Client: The target is a SinR-like protein from Enterobacterales.
Target sequence: MARYIITYDLVNRKDYGPLIERIKKYRKWAHPLESVWIVMTDDSATKIRDDLKNCLDNDDKVLVMKTTQGASWSGLNNNVSEWIKNNPAS
Starting nanobody, numbered sequentially from its first residue: EVQLVESGGGLVQPGGSLRLSCAASGVTGRITLMGWFRQAPGKGREFVATHSDITGTERTNYADSVKGRFTISRDNAGNSVYLQMNSLRAEDTAVYYCLFHVFYSGVGRADVSYWGQGTQVTVSS
The structures and binding effects discussed here come from computation, not from measurement.

Client: The starting design is the reference. In the binder's CDR3, Ala110 packs against the target's Trp29 and Trp37. Assume A110S is introduced. Is binding to the target predicted to drop?

Consultant: Yes, it's predicted to drop, plainly though not drastically. The model gives no reliable pose for Ser110, so its new contacts can't be read. A likely reason is that serine brings a polar hydroxyl to a spot between two tryptophans. Ala110 stays.

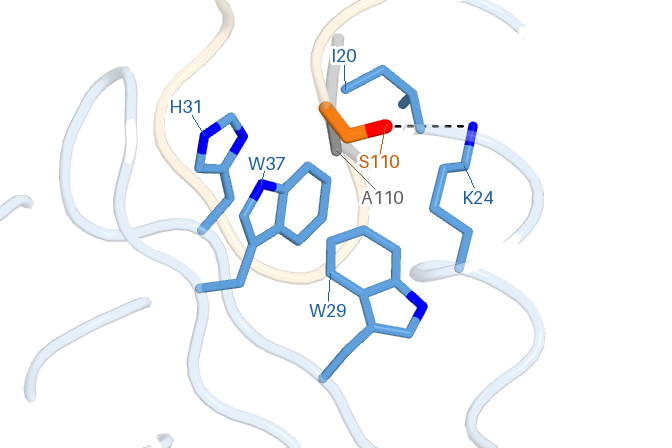
A110S, with the old side chain gray, the new one orange and the target's Ile20, Lys24, Trp29, His31 and Trp37 blue. Only one of the repeated predictions is pictured each time, with dashes for its possible hydrogen bonds; some don't hold up in repeat predictions, and the text doesn't count them.

Client: Two CDR3 swaps come together next, G106A and D111M. Gly106 pairs backbone to backbone with the target's His31. Asp111 packs on Ile20, and hydrogen-bonds to Lys24 through its backbone and to His31 through its side chain. Do these swaps undermine what the reference already does well?

Consultant: Yes, the prediction is that they undermine it badly. Neither new residue is placed with confidence. Methionine can't replace the charge or hydrogen bonding of aspartate's side chain, which may account for part of the loss, but the pair doesn't show which swap matters more. The reference is unchanged.

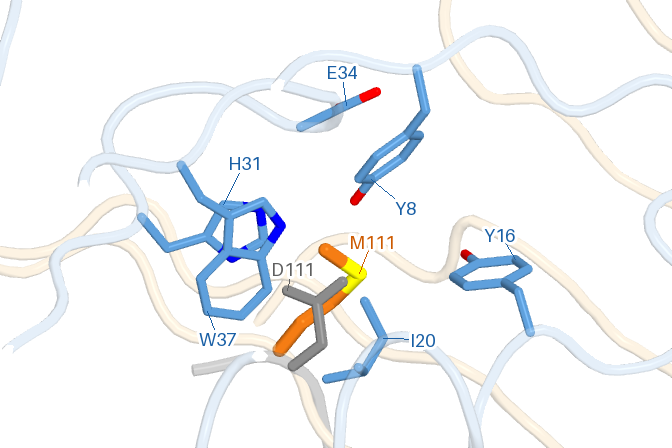
D111M laid onto the earlier design's pose, with the target's Tyr8, Tyr16, Ile20, His31, Glu34 and Trp37.

Client: Still in CDR3, Ser105's side chain hydrogen-bonds to the target's backbone at His31 and Pro32, while its own backbone bonds to Asn77. Arg109 only grazes Trp29. So if I introduce S105R and R109Y, does predicted binding go down?

Consultant: Yes, it drops sharply in the model, and the new contacts remain unresolved. Arginine is far bulkier than serine and carries a charge, so it may not fit where Ser105 sits. That is an inference, since the swaps aren't tested apart. Both original residues stay.

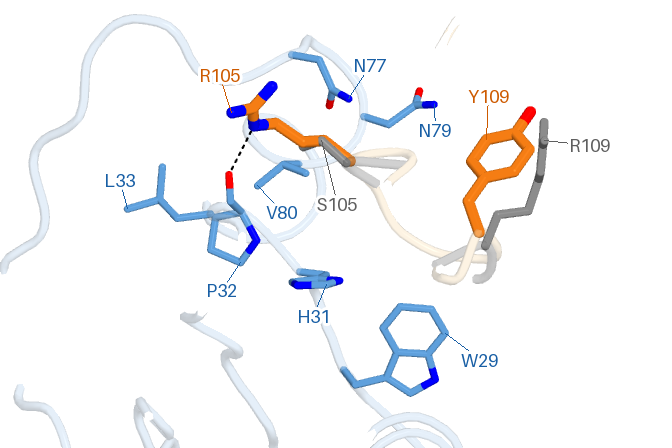
S105R and R109Y beside the target's Trp29, His31, Pro32, Leu33, Asn77, Asn79 and Val80.

Client: Phe103, also in CDR3, packs on the target's His31, Leu33 and Glu34. Is F103Q likely to make the binder stickier toward the target?

Consultant: No, it's likely much less sticky, by prediction. No dependable pose shows what Gln103 would touch. Glutamine is polar and lacks the aromatic ring, so it probably can't supply the same packing. Phe103 stays.

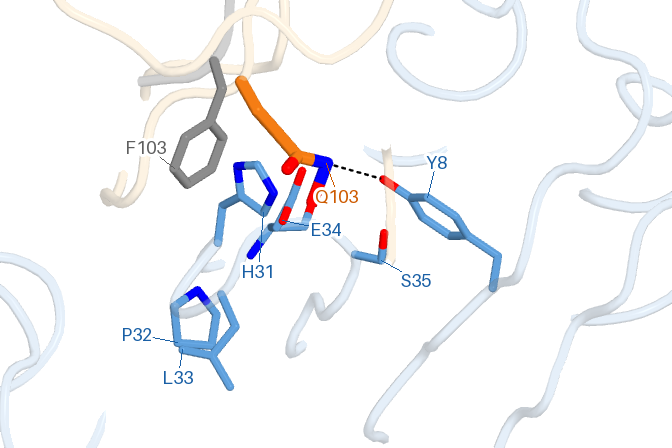
F103Q near the target's Tyr8, His31, Pro32, Leu33, Glu34 and Ser35.

Client: Now a CDR2 swap joins a CDR3 one: T50I and S105V. Thr50's side chain hydrogen-bonds to Arg13's backbone on the target, and the residue packs on Lys14. Ser105 makes the bonds to His31, Pro32 and Asn77 described earlier. If the binder carried both swaps, would its predicted binding get stronger?

Consultant: No, it would weaken a great deal instead. The model doesn't settle on a pose for either residue. Both replacements have purely hydrocarbon side chains, so the side-chain hydrogen bonds at both positions would be lost, a plausible cause. How the damage divides between them is unknown, and neither is carried forward.

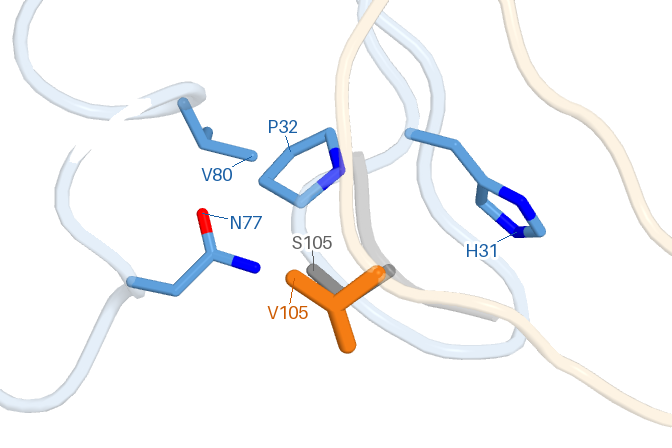
S105V with the target's His31, Pro32, Asn77 and Val80.

Client: Back to Phe103 and its packing on the target's His31, Leu33 and Glu34. Does the binder bind the target better with F103S?

Consultant: No, much worse, according to the prediction. Ser103's contacts can't be assigned. Serine is small and polar, so most of the packing surface probably disappears with the ring. The reference keeps Phe103.

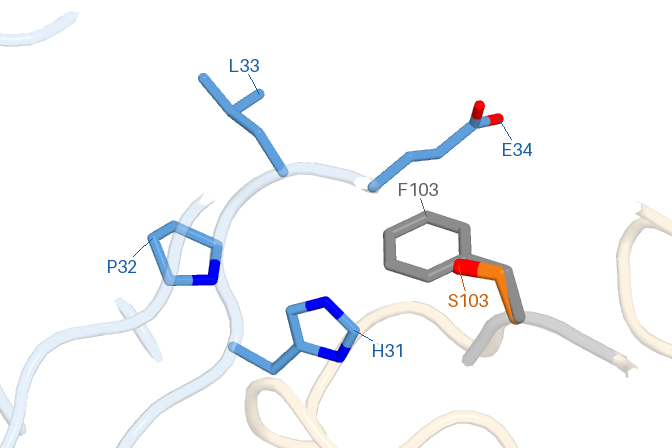
F103S laid onto the earlier design's pose, with the target's His31, Pro32, Leu33 and Glu34.

Client: In CDR2, Thr55 hydrogen-bonds through its backbone to the target's Glu34. Assume T55N is introduced. Is binding to the target predicted to drop?

Consultant: No, it's predicted to rise, a plain gain. Asn55 keeps the backbone bond to Glu34 and adds a hydrogen bond to Ser35. Elsewhere, the binder's Asp111 gains packing on His31, while Arg59 loses packing on Val11. The extra bond from asparagine's amide side chain is the likeliest reason. T55N joins the reference.

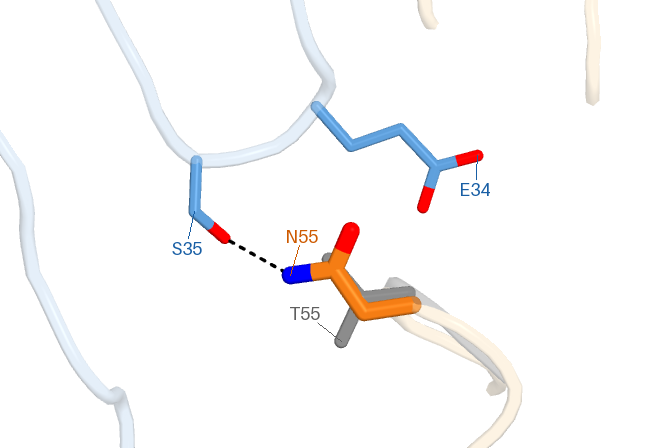
T55N with the target's Glu34 and Ser35.

Client: The next variant pairs T32V in CDR1 with I54Y in CDR2. Thr32 hydrogen-bonds to the target's Tyr16, and Ile54 packs on Arg13 and Tyr16. Do these swaps undermine what the reference already does well?

Consultant: No, they're predicted to build on it, again plainly. Val32 gives up the bond to Tyr16 and packs on Glu34. Tyr54 makes light contact with Leu10, Asn12, Glu34 and Ser35. Nearby, the binder's Leu33 shifts from Arg13 and Tyr16 to Asn12, Phe37 moves from Asp15 to Lys14, and Phe47 picks up Arg13. Tyrosine's larger side chain may help by reaching more of the target, but the pair gives no separate credit. Both swaps enter the reference.

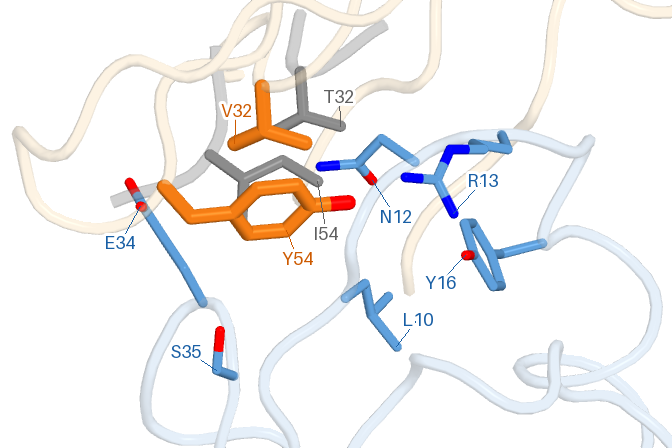
I54Y and T32V with the target's Leu10, Asn12, Arg13, Tyr16, Glu34 and Ser35.

Client: Ala110 now packs on the target's Lys24, Trp29 and Trp37, and Ser113, also in CDR3, hydrogen-bonds to Asp15. So if I introduce A110S and S113D together, does predicted binding go down?

Consultant: Yes, it falls steeply in the model, which gives no trustworthy placement for either residue. S113D would set a negative charge near the target's Asp15, so repulsion is a reasonable suspect. A110S was already predicted to be unfavorable alone, in the starting design. Neither swap is kept.

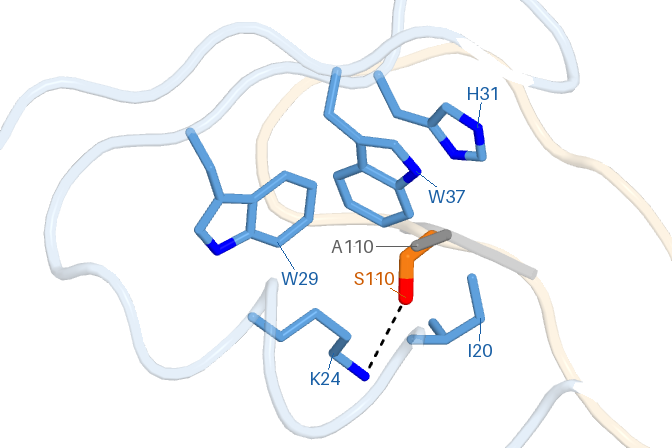
A110S with the target's Ile20, Lys24, Trp29, His31 and Trp37.

Client: In CDR2, Tyr54 lightly touches the target's Leu10, Asn12, Glu34 and Ser35, and Asn55 holds Glu34 through its backbone. Is the pair Y54I and N55S likely to make the binder stickier toward the target?

Consultant: No, it's likely less sticky, a plain predicted loss. Ile54 still brushes Asn12, Glu34 and Ser35 but misses Leu10, and Ser55 retains the backbone bond. Both new side chains are smaller, which may reduce their reach, though the contacts change little and the swaps aren't separated. Tyr54 and Asn55 remain.

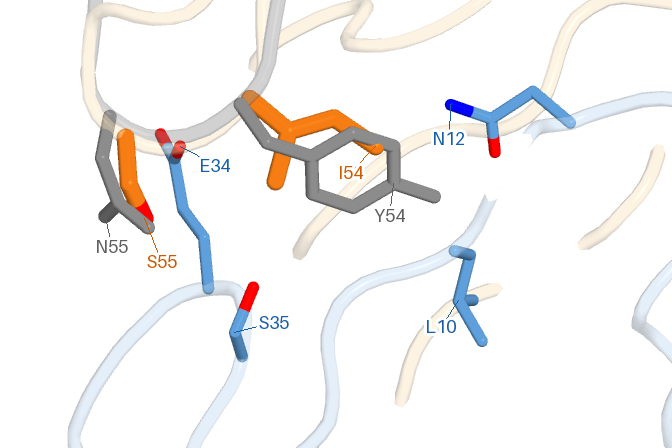
Y54I and N55S with the target's Leu10, Asn12, Glu34 and Ser35.

Client: Val32 in CDR1 packs on the target's Glu34. If the binder carried V32P, would its predicted binding get stronger?

Consultant: No, it would weaken severely instead. Pro32 has no lasting contact with the target. Leu33 loses Asn12, Phe37 loses Lys14, and Thr50 loses its bond to Asn12's backbone; Tyr54's new packing on Tyr16 doesn't make up for that. Proline restricts the backbone, so it may disturb the loop's shape. Val32 stays.

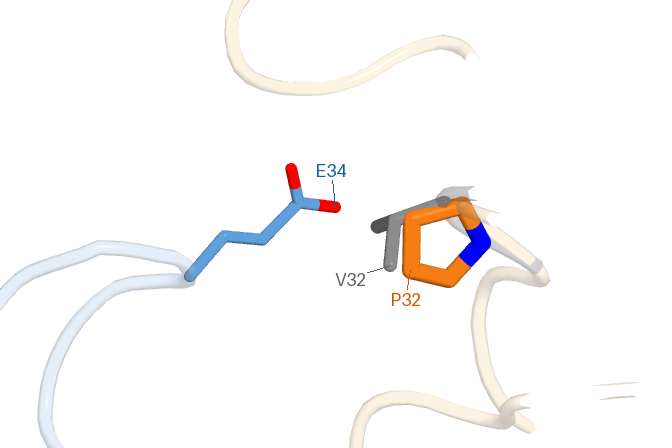
V32P with the target's Glu34.

Client: Arg30, also in CDR1, packs on the target's Glu34 and forms a salt bridge with it. Does the binder bind the target better with R30G?

Consultant: No, much worse, the model predicts, without a usable pose for the variant. Glycine has no side chain to pair with glutamate's negative charge, and that probably explains much of the loss. Arg30 is retained.

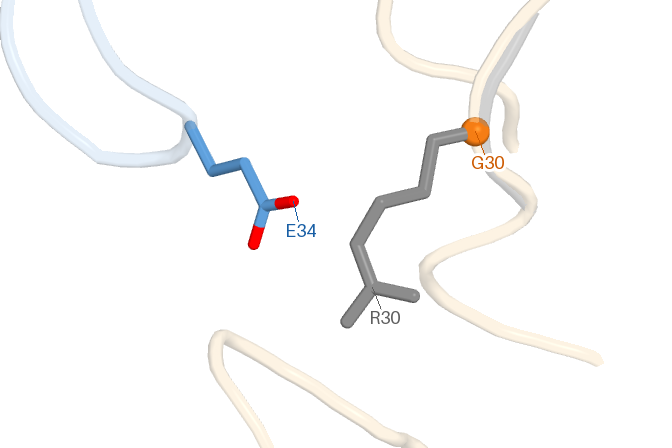
R30G laid onto the earlier design's pose, with the target's Glu34.

Client: Leu33 in CDR1 packs on the target's Asn12. Assume L33M is introduced. Is binding to the target predicted to drop?

Consultant: No, it's predicted to rise plainly. Met33 packs on the same Asn12, so the listed contacts don't explain the gain. L33M is carried forward.

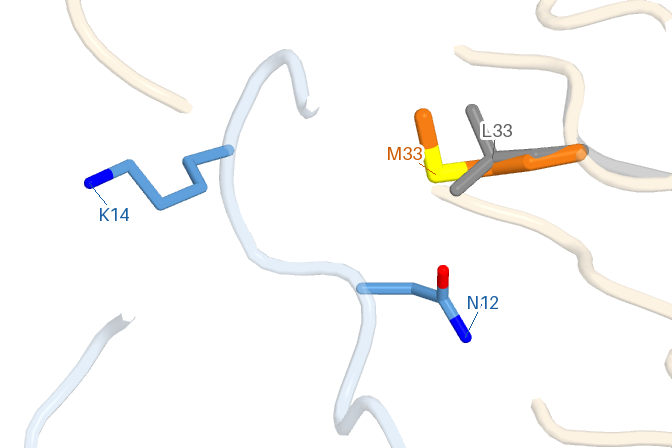
L33M with the target's Asn12 and Lys14.

Client: V32I and F103Y arrive together. Val32 packs on the target's Glu34; Phe103 packs on His31, Leu33 and Glu34. Do they undermine what the reference already does well?

Consultant: Yes, they're predicted to undermine it, plainly rather than severely. Ile32 still packs on Glu34. Tyr103 keeps Phe103's packing and adds side-chain hydrogen bonds to the backbone of His31 and Pro32, while Ser105 loses its own bond to Pro32's backbone. One bond may simply displace another, but the contacts don't account for a net loss. Val32 and Phe103 stay.

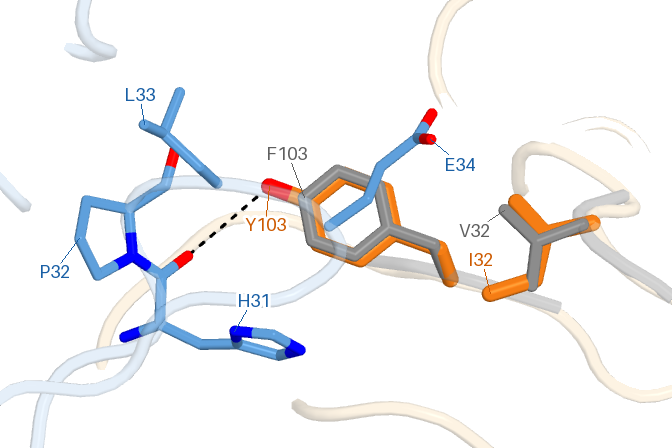
F103Y and V32I with the target's His31, Pro32, Leu33 and Glu34.

Client: Next, Y54W in CDR2 comes with V107P in CDR3. Tyr54 now packs on the target's Glu34, and Val107 packs on Ala30, Asn79, Val80 and Trp83. So if I introduce both, does predicted binding go down?

Consultant: No, it goes up in the model, by a plain margin. Trp54 packs on Tyr8, Leu10 and Glu34 and hydrogen-bonds to Asn12. Pro107 keeps Asn79, Val80 and Trp83 but drops Ala30. Met33 gains Tyr16, while Ser105 loses bonds to Pro32's backbone and to Asn77. Tryptophan's large aromatic surface plausibly helps, but V107P could contribute too. Both become part of the reference.

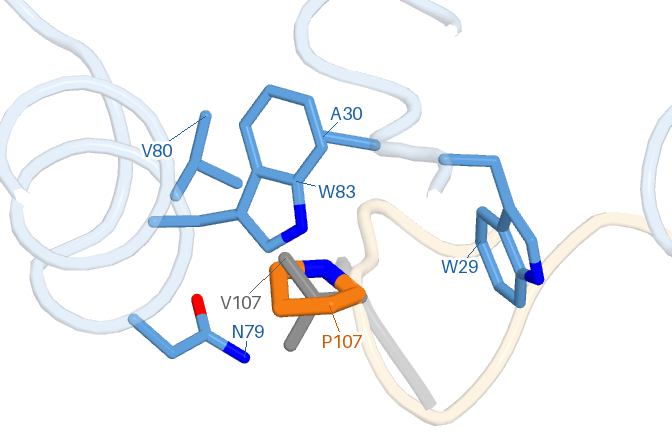
V107P with the target's Trp29, Ala30, Asn79, Val80 and Trp83.

Client: Arg30 still packs on and pairs with the target's Glu34, and Tyr104 in CDR3 just brushes His31. Is the pair R30Y and Y104E likely to make the binder stickier toward the target?

Consultant: No, it's likely far less sticky, by prediction, and neither residue's new position is clear. Tyrosine lacks arginine's positive charge, so the salt bridge to Glu34 would go. Y104E may add to the harm; this pair can't say. Both originals stay.

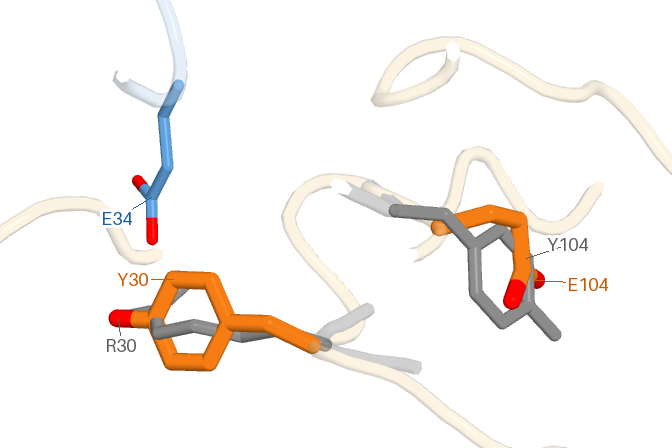
R30Y and Y104E laid onto the earlier design's pose, with the target's Glu34.

Client: Asn55 hydrogen-bonds to the target's Glu34 through its backbone and also to Ser35. Phe103 packs on His31, Leu33 and Glu34. If the binder carried N55H and F103S, would its predicted binding get stronger?

Consultant: No, it would weaken greatly instead, and the model can't place the new side chains reliably. Losing the aromatic ring at 103 is a likely contributor, as F103S alone was also predicted to be very harmful. What N55H adds is unresolved. The reference stands.

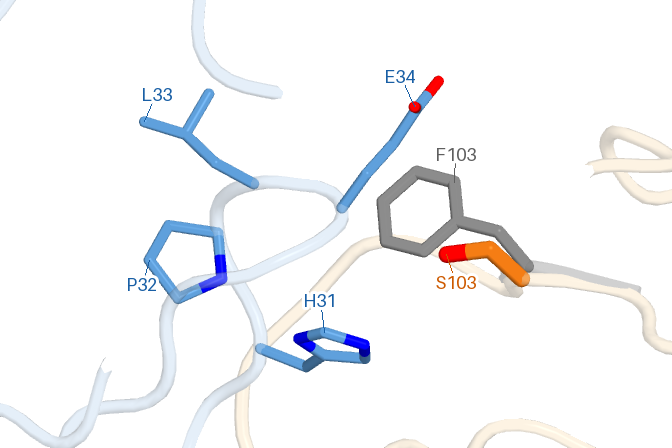
F103S laid onto the earlier design's pose, with the target's His31, Pro32, Leu33 and Glu34.

Client: Which design comes out on top overall?

Consultant: The one carrying T32V, L33M, I54W, T55N and V107P, predicted to bind far better than the start.
Final sequence: EVQLVESGGGLVQPGGSLRLSCAASGVTGRIVMMGWFRQAPGKGREFVATHSDWNGTERTNYADSVKGRFTISRDNAGNSVYLQMNSLRAEDTAVYYCLFHVFYSGPGRADVSYWGQGTQVTVSS

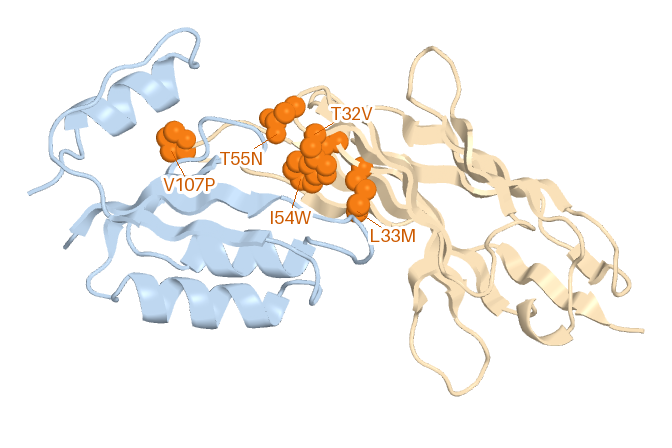
The whole final complex, target pale blue and binder pale orange, with the side chains that differ from the start as orange spheres.

Client: So what does this target want from a binder?

Consultant: The predictions favor a positive charge at Arg30 to meet the target's Glu34, and an aromatic Phe103 over His31, Leu33 and Glu34. Glutamine or serine at 103 is best avoided; tyrosine was tried only alongside V32I and didn't help. Ala110 should stay small and nonpolar beside Trp29 and Trp37.

In CDR2, asparagine at 55 suits Glu34 and Ser35, and a large aromatic at 54 looks favorable, though every swap there came with another. In CDR1, valine at 32 looks suitable and proline should be avoided. Methionine at 33 is favored over leucine for reasons the contacts don't show.

The rest is less certain, because those swaps were only tested in pairs. It seems prudent to keep Thr50, Ser105, Gly106, Asp111 and Ser113, which hydrogen-bond to the target, and to avoid bulk or a plain hydrocarbon side chain at 105 and added negative charge near Asp15. Proline at 107 is acceptable alongside Trp54, but its own contribution is unknown.